# Fitting a minibinder to the PH domain of MRCK beta

An exposed protein strand poses a mixed chemical problem: its backbone needs hydrogen-bond partners, while nearby hydrophobic side chains favor shelter from water. The PH domain of human serine/threonine-protein kinase MRCK beta presents such a site, bordered by loops and charged residues. A binder must make up for the water it displaces from each.

Target sequence: GTAYKGHVKVPKPTGVKKGWQRAYAVVCDCKLFLYDLPEGKSTQPGVIASQVLDLRDDEFSVSSVLASDVIHATRRDIPCIFRVTASLLGAPSKTSSLLILTENENEKRKWVGILEGLQS

Starting minibinder, 71 residues: FNFPPGARVRISMSRDGNFLIVLMEVEYRGRTVIMQRAVDLRKVSSARDLMRVIREALRLLAEDIRRELFQ

Predicted starting complex, target first:
Amino acid sequence: GTAYKGHVKVPKPTGVKKGWQRAYAVVCDCKLFLYDLPEGKSTQPGVIASQVLDLRDDEFSVSSVLASDVIHATRRDIPCIFRVTASLLGAPSKTSSLLILTENENEKRKWVGILEGLQS
Amino acid sequence: FNFPPGARVRISMSRDGNFLIVLMEVEYRGRTVIMQRAVDLRKVSSARDLMRVIREALRLLAEDIRRELFQ
Repeated sequence: GTAYKGHVKVPKPTGVKKGWQRAYAVVCDCKLFLYDLPEGKSTQPGVIASQVLDLRDDEFSVSSVLASDVIHATRRDIPCIFRVTASLLGAPSKTSSLLILTENENEKRKWVGILEGLQS
Repeated sequence: FNFPPGARVRISMSRDGNFLIVLMEVEYRGRTVIMQRAVDLRKVSSARDLMRVIREALRLLAEDIRRELFQ
């Protein structure tokens, strides 16, 4: 079942202006699903996830970030950012690193707590 | 998928529980980019709808990969 889900922000794709874009993240069955939310008013994830990470992967890790790690982030955002590294589901030789910005530090602690619980 | 001549495109699909994992790999001029998207099969109402969603997932994957390869 679903362990946690919610609205987050992720970096804009390569080749787009730097910044954050809205997304919806779901942790379910030891997988992290990420859904793009490009519409300004829609808050519901669609049928197609933009990324799926395998959290049972040996390379799975979660960490906080320092300002030096995320040059494009504002100082106010740094405490609310965490990084998830894991293999793409279906392509275990391909590792991906995802930066996730939460609304506040309390939400970051919730996400990180859930994810760290899966590492064991 | 509107890739330049000489690009090699591979597509694969696999099921993992309630999700269909759609993966696209493109090789061009010695660079290889692999990306994936997942379809939540619980939100798909019919086989016809599934085919439409798969085509859309592939279109989005192609756009994502072109962005990565050609910036």

All structures and outcomes here are computed predictions, not measurements, and real binding may differ.

The binder's third strand pairs with the target backbone, A38 with target A49 and D40 with target V47, while its helix lies against target I48. Each mutant is made from and compared with the working design, the best so far.

## 1. I34V+K43L

Q: Is I34V+K43L an improvement over the starting design?

A: No, it is a predicted step backward. Binder K43, in a loop, hydrogen-bonds to the backbone of target G46; leucine keeps the contact with target V47 but cannot make that bond. On strand 3, V34 meets target K94 as isoleucine does. The lost bond is a plausible cause, although this pair cannot separate the mutations. Neither is kept.

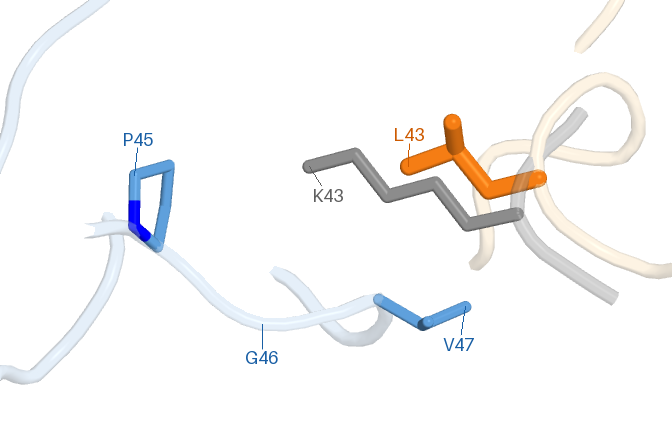
K43L beside target P45, G46 and V47, with the old side chain gray, the new one orange and target residues blue. Each close-up shows one of several predicted models, with close polar atoms joined by dashes; some don't hold up in repeat predictions, and the text doesn't count them.

## 2. I34V+V39I

Q: Does I34V+V39I bind more tightly or more loosely than the working design?

A: Neither; it is predicted to bind about as well. Both strand 3 mutations exchange similar branched hydrophobic residues. Binder position 34 still rests against target K94, and position 39 still only grazes target V47 and I48. The working design stays.

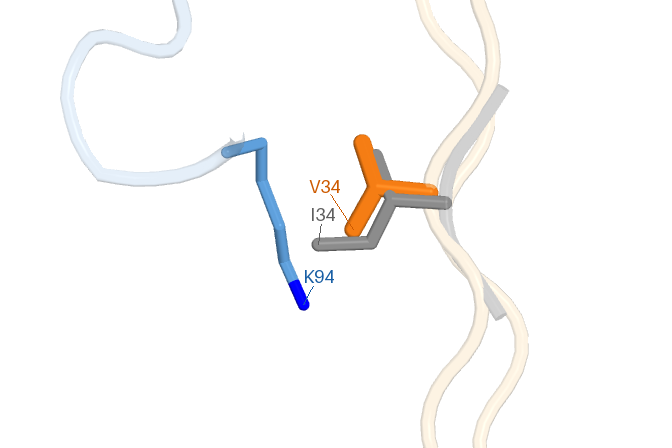
I34V beside target K94.

## 3. K43L

Q: Would you expect K43L alone to help the binder engage the target?

A: No, it is expected to hinder engagement, and it is dropped. Leucine again touches target V47 while losing the hydrogen bond to target G46, and nearby contacts shift. Lysine probably suits this spot because its hydrocarbon stem can lie against valine while its amino group reaches a backbone carbonyl.

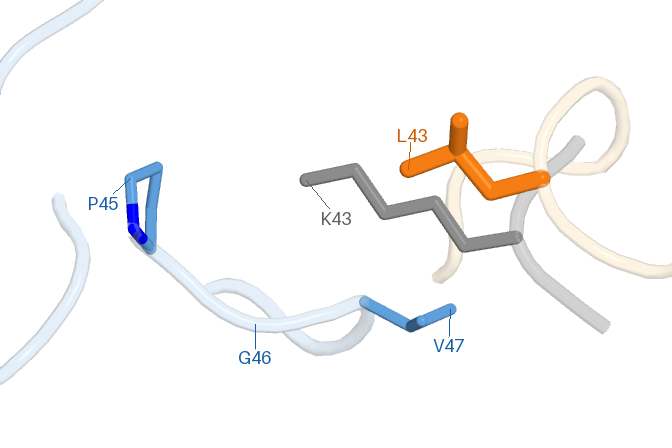
K43L beside target P45, G46 and V47.

## 4. F19W+E56L

Q: What happens to affinity when F19W+E56L is introduced?

A: Predicted affinity holds steady. On binder strand 2, the larger ring of W19 retains target F33 and also reaches Y35. In the helix, L56 lies against target I48, as glutamate does. The extra hydrophobic surface brings no net benefit, though opposing effects could be cancelling. Neither mutation is kept.

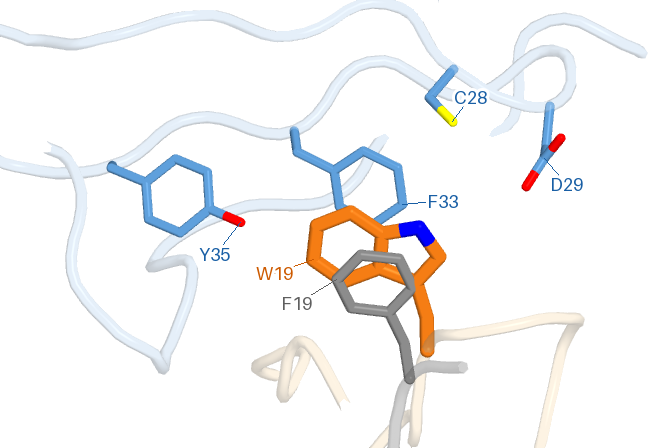
F19W with target C28, D29, F33 and Y35.

## 5. Q36V

Q: Is Q36V an improvement over the working design?

A: Yes, a large predicted improvement. Binder Q36, on strand 3, hydrogen-bonds to the backbone of target V52 and L89 and presses against L88 and L89. Valine retains only the contact with target L88, while binder L60 gains contact with target I48. Glutamine may be too long to sit comfortably here, costing more than its bonds return. Q36V enters the working design.

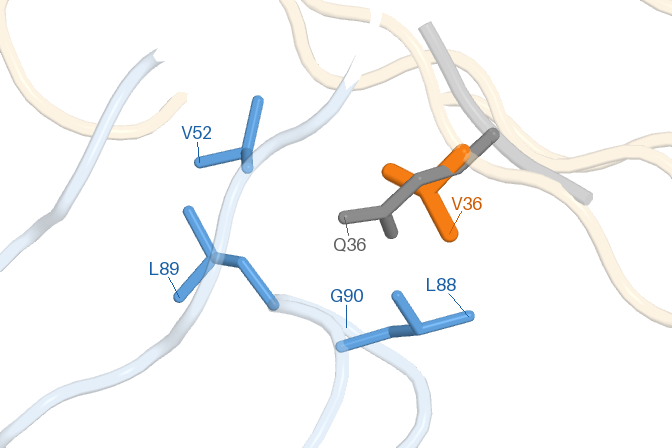
Q36V among target V52, L88, L89 and G90.

## 6. I34V+M35K

Q: Does I34V+M35K bind more tightly or more loosely?

A: More tightly, according to the prediction, and both strand 3 mutations are carried forward. Binder V34 preserves the contact with target K94, and neither methionine nor lysine at 35 touches the target consistently. The contacts do not explain the gain, and the credit belongs to the pair.

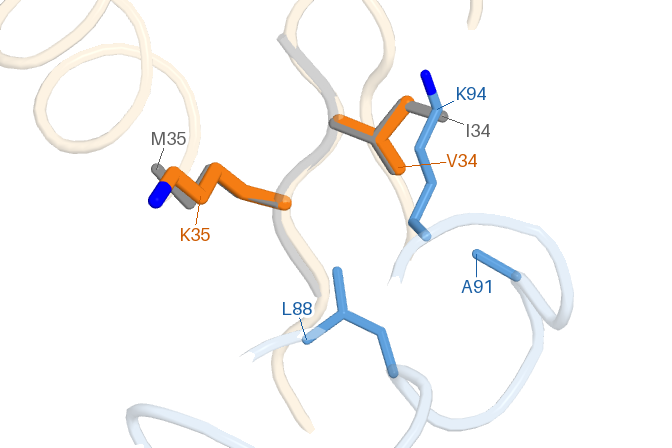
I34V+M35K with target L88, A91 and K94.

## 7. R67I

Q: Would you expect R67I to help engagement?

A: No, it is expected to hinder it slightly. Binder R67 extends from the helix to target P13 and T14, whereas isoleucine only brushes T14. The shorter, branched side chain may fit a little less well beside this target loop. R67 stays.

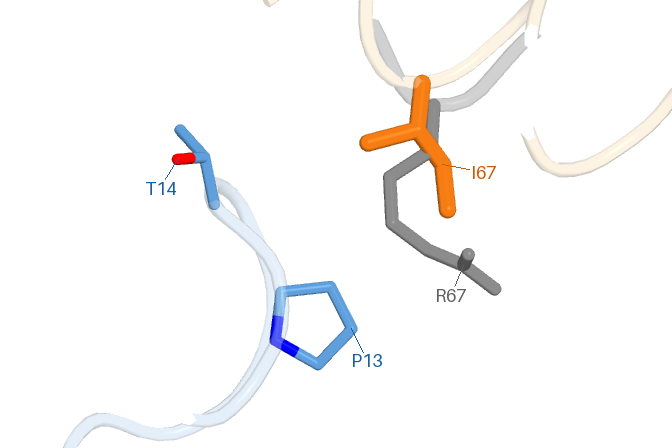
R67I beside target P13 and T14.

## 8. D16E+R67M

Q: What happens to affinity with D16E+R67M?

A: Predicted affinity falls. On binder strand 1, E16 preserves aspartate's salt bridge to target K31, adds packing against it, and no longer sits close to the like-charged target D29. In the helix, M67 gives up arginine's contact with target P13 and merely skims T14 and V16. The contacts do not establish which mutation is responsible, and both are dropped.

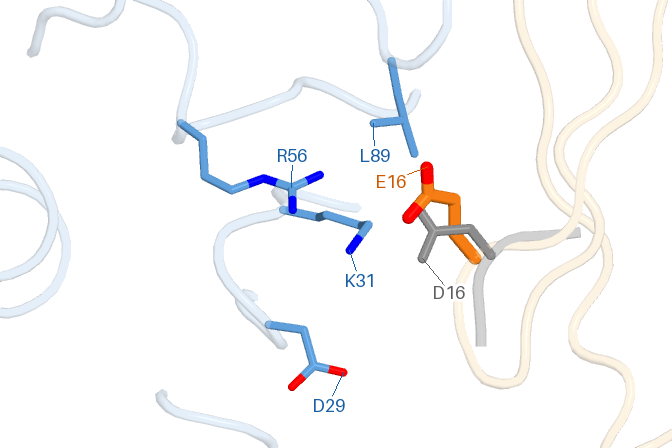
D16E with target D29, K31, R56 and L89.

## 9. R67F

Q: Is R67F an improvement over the working design?

A: No, it is predicted to be on par, so R67 remains. Phenylalanine loses arginine's contacts with target P13 and T14 and finds no lasting replacement. Since this carries no evident cost, lost loop contact alone cannot explain the results with isoleucine or methionine.

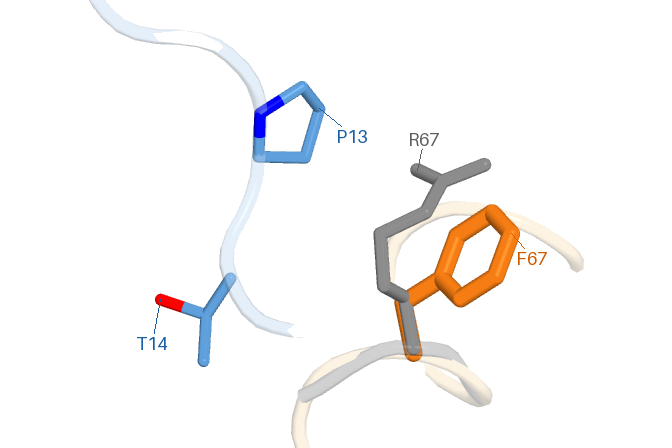
R67F with target P13 and T14.

## 10. V36W+K43I

Q: Does V36W+K43I bind more tightly or more loosely?

A: Far more loosely, the prediction says, and the pair is rejected. In the working design, V36 meets target L88, and K43 hydrogen-bonds to the backbone of target P45 and G46. The mutant cannot be placed reliably on the target, so its contacts are unknown. Tryptophan may be too bulky, and isoleucine cannot make lysine's bonds; either or both could matter.

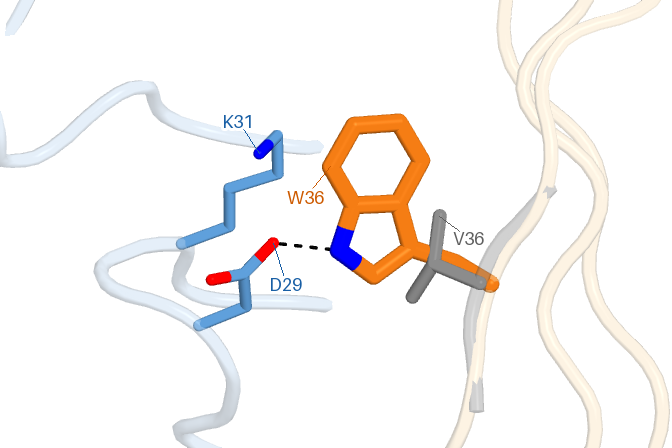
V36W with target D29 and K31, the old binder superimposed on the new pose.

## 11. L23A

Q: Would you expect L23A to help engagement?

A: No, it is expected to hinder it slightly. Binder L23, on strand 2, lightly touches target G90 and A91, while alanine only just reaches G90. Leucine probably gives these small loop residues some useful cover, or supports the binder's own fold. L23 stays.

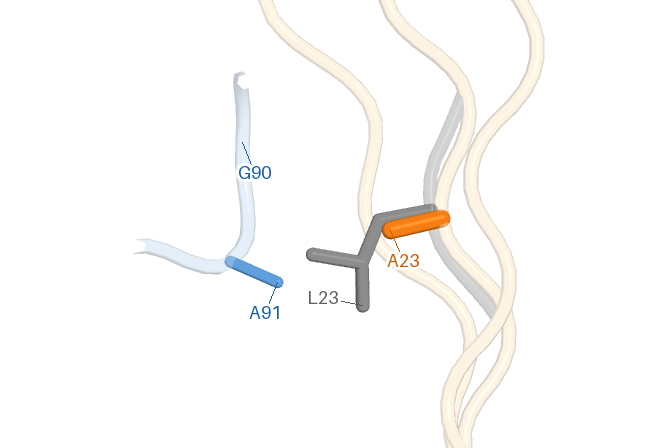
L23A beside target G90 and A91.

## 12. V36Q

Q: What happens to affinity when V36Q restores glutamine?

A: Computed affinity falls, so V36 stays. Binder Q36 keeps valine's contact with target L88, adds V52 and L89, and hydrogen-bonds to the L89 backbone. As mutant 5 suggests, added contacts need not mean a better fit. Confining a long, flexible amide and stripping away its water may outweigh them.

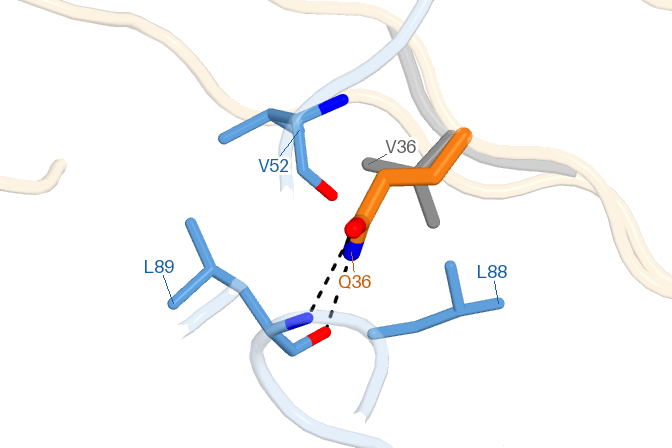
V36Q among target V52, L88 and L89.

## 13. V39I

Q: Is V39I alone an improvement?

A: No, its predicted binding is on par. Despite the extra carbon, this strand 3 residue remains at the fringe of target V47 and I48. In agreement with mutant 2, the position seems to tolerate either side chain. V39 is retained.

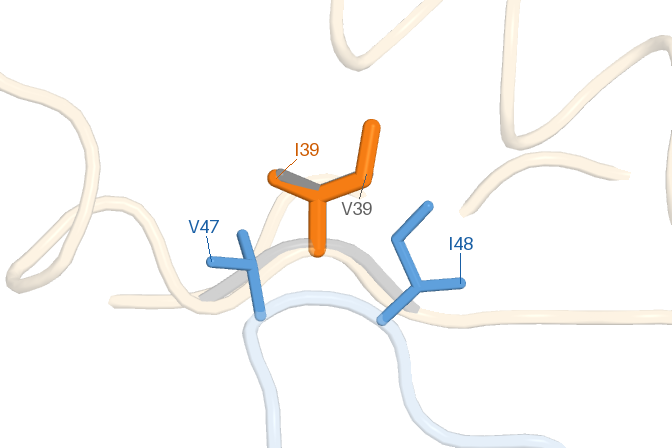
V39I beside target V47 and I48.

## 14. T32E

Q: Does T32E bind more tightly or more loosely?

A: More loosely, as modelled. Binder T32, on strand 3, hardly reaches target K94, whereas glutamate forms a salt bridge with it. Elsewhere, binder R67 loses target P13. The new bridge may fail to repay the cost of partly dehydrating and ordering the charged side chains, but the contacts leave the cause uncertain. T32 stays.

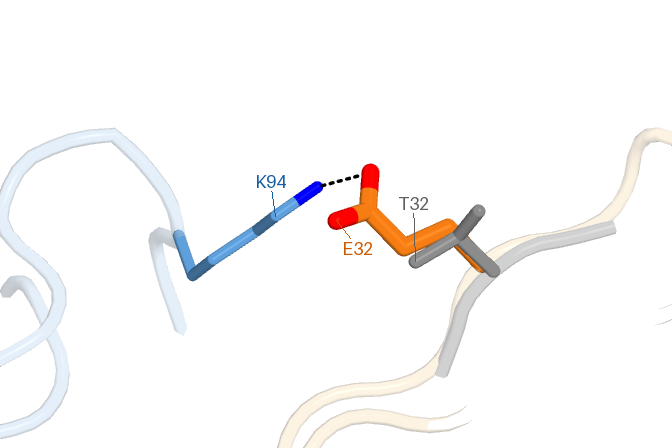
T32E beside target K94.

## 15. V36N

Q: Would you expect V36N to help engagement?

A: Yes, it is expected to help slightly, and it joins the working design. Binder N36 keeps the contact with target L88, adds V52, and hydrogen-bonds to the backbone of target V52 and L89. The starting glutamine has the same hydrogen-bond partners, so length is the likely difference: asparagine, one methylene shorter, may supply the amide without crowding.

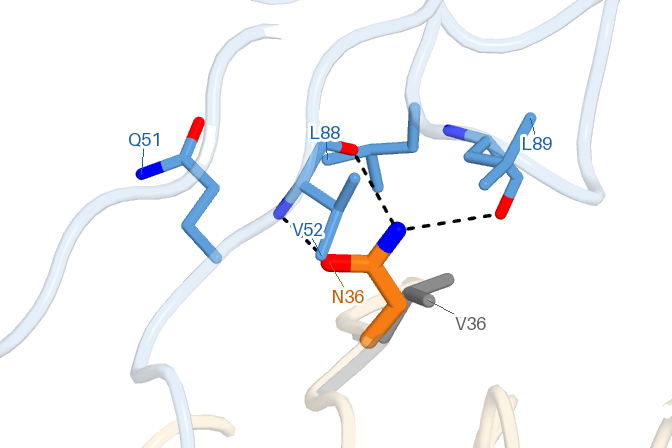
V36N among target Q51, V52, L88 and L89.

## 16. L23T+N36Q

Q: What happens to affinity with L23T+N36Q?

A: Predicted affinity falls slightly. Binder T23 loses leucine's hold on target G90 and A91. Binder Q36 gains packing against target L89 and still bonds to its backbone, but loses the hydrogen bond to target V52. Earlier mutants make either mutation a plausible cause, although the loss is milder than mutant 12 would suggest. Neither is kept.

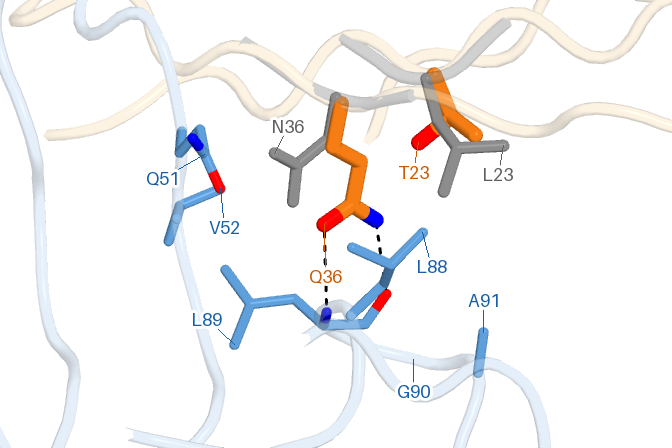
L23T+N36Q with target Q51, V52, L88, L89, G90 and A91.

## 17. R37T

Q: Is R37T an improvement over the working design?

A: No, it is predicted to be on par. On strand 3, binder R37 lies across target I48, A49 and S50; threonine keeps I48 and S50. A short residue well suited to strands apparently does about as much as the long, charged one. R37 stays.

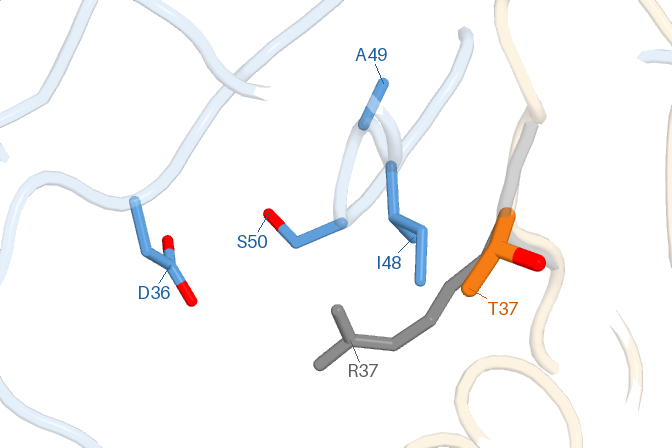
R37T with target D36, I48, A49 and S50.

## What this target wants from a binder

The best design overall is mutant 15. It carries I34V+M35K+Q36N relative to the start and is predicted to bind far better.

Final sequence: FNFPPGARVRISMSRDGNFLIVLMEVEYRGRTVVKNRAVDLRKVSSARDLMRVIREALRLLAEDIRRELFQ

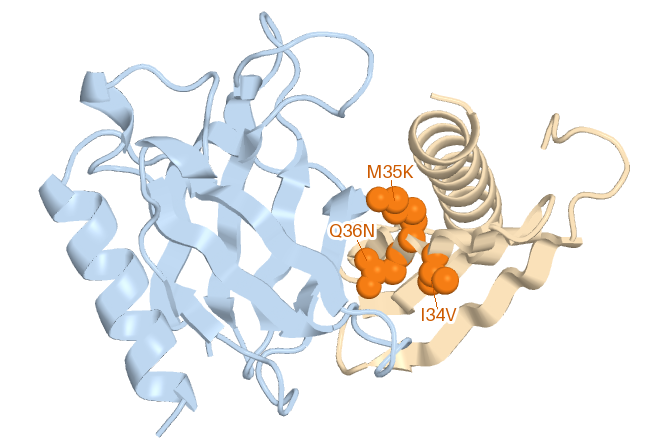
The final complex, with the target pale blue, the binder pale orange and the side chains that differ from the start as orange spheres.

The predictions favor a binder strand that pairs with target A49 and V47 through the backbones of A38 and D40. Around it, binder V53, E56, A57 and L60 cover target I48, F19 meets target F33, I21 meets target L89, and D16 forms a salt bridge with target K31. These contacts are modelled, but none is tested alone.

The clearest side-chain preference is for a compact residue at binder position 36: valine serves well, and asparagine, which can bond to the target backbone, slightly better. The predictions also favor lysine at 43 for the backbone of target P45 and G46, the pair V34 and K35, and, mildly, leucine at 23 beside target G90 and A91. Binder position 37 tolerates threonine, 39 isoleucine and 67 phenylalanine.

They argue against glutamine at 36, leucine at 43, glutamate at 32 despite its salt bridge, D16E+R67M, and especially V36W+K43I. L23A and R67I carry smaller predicted costs. At this site, a side chain's fit appears to matter more than simply adding contacts.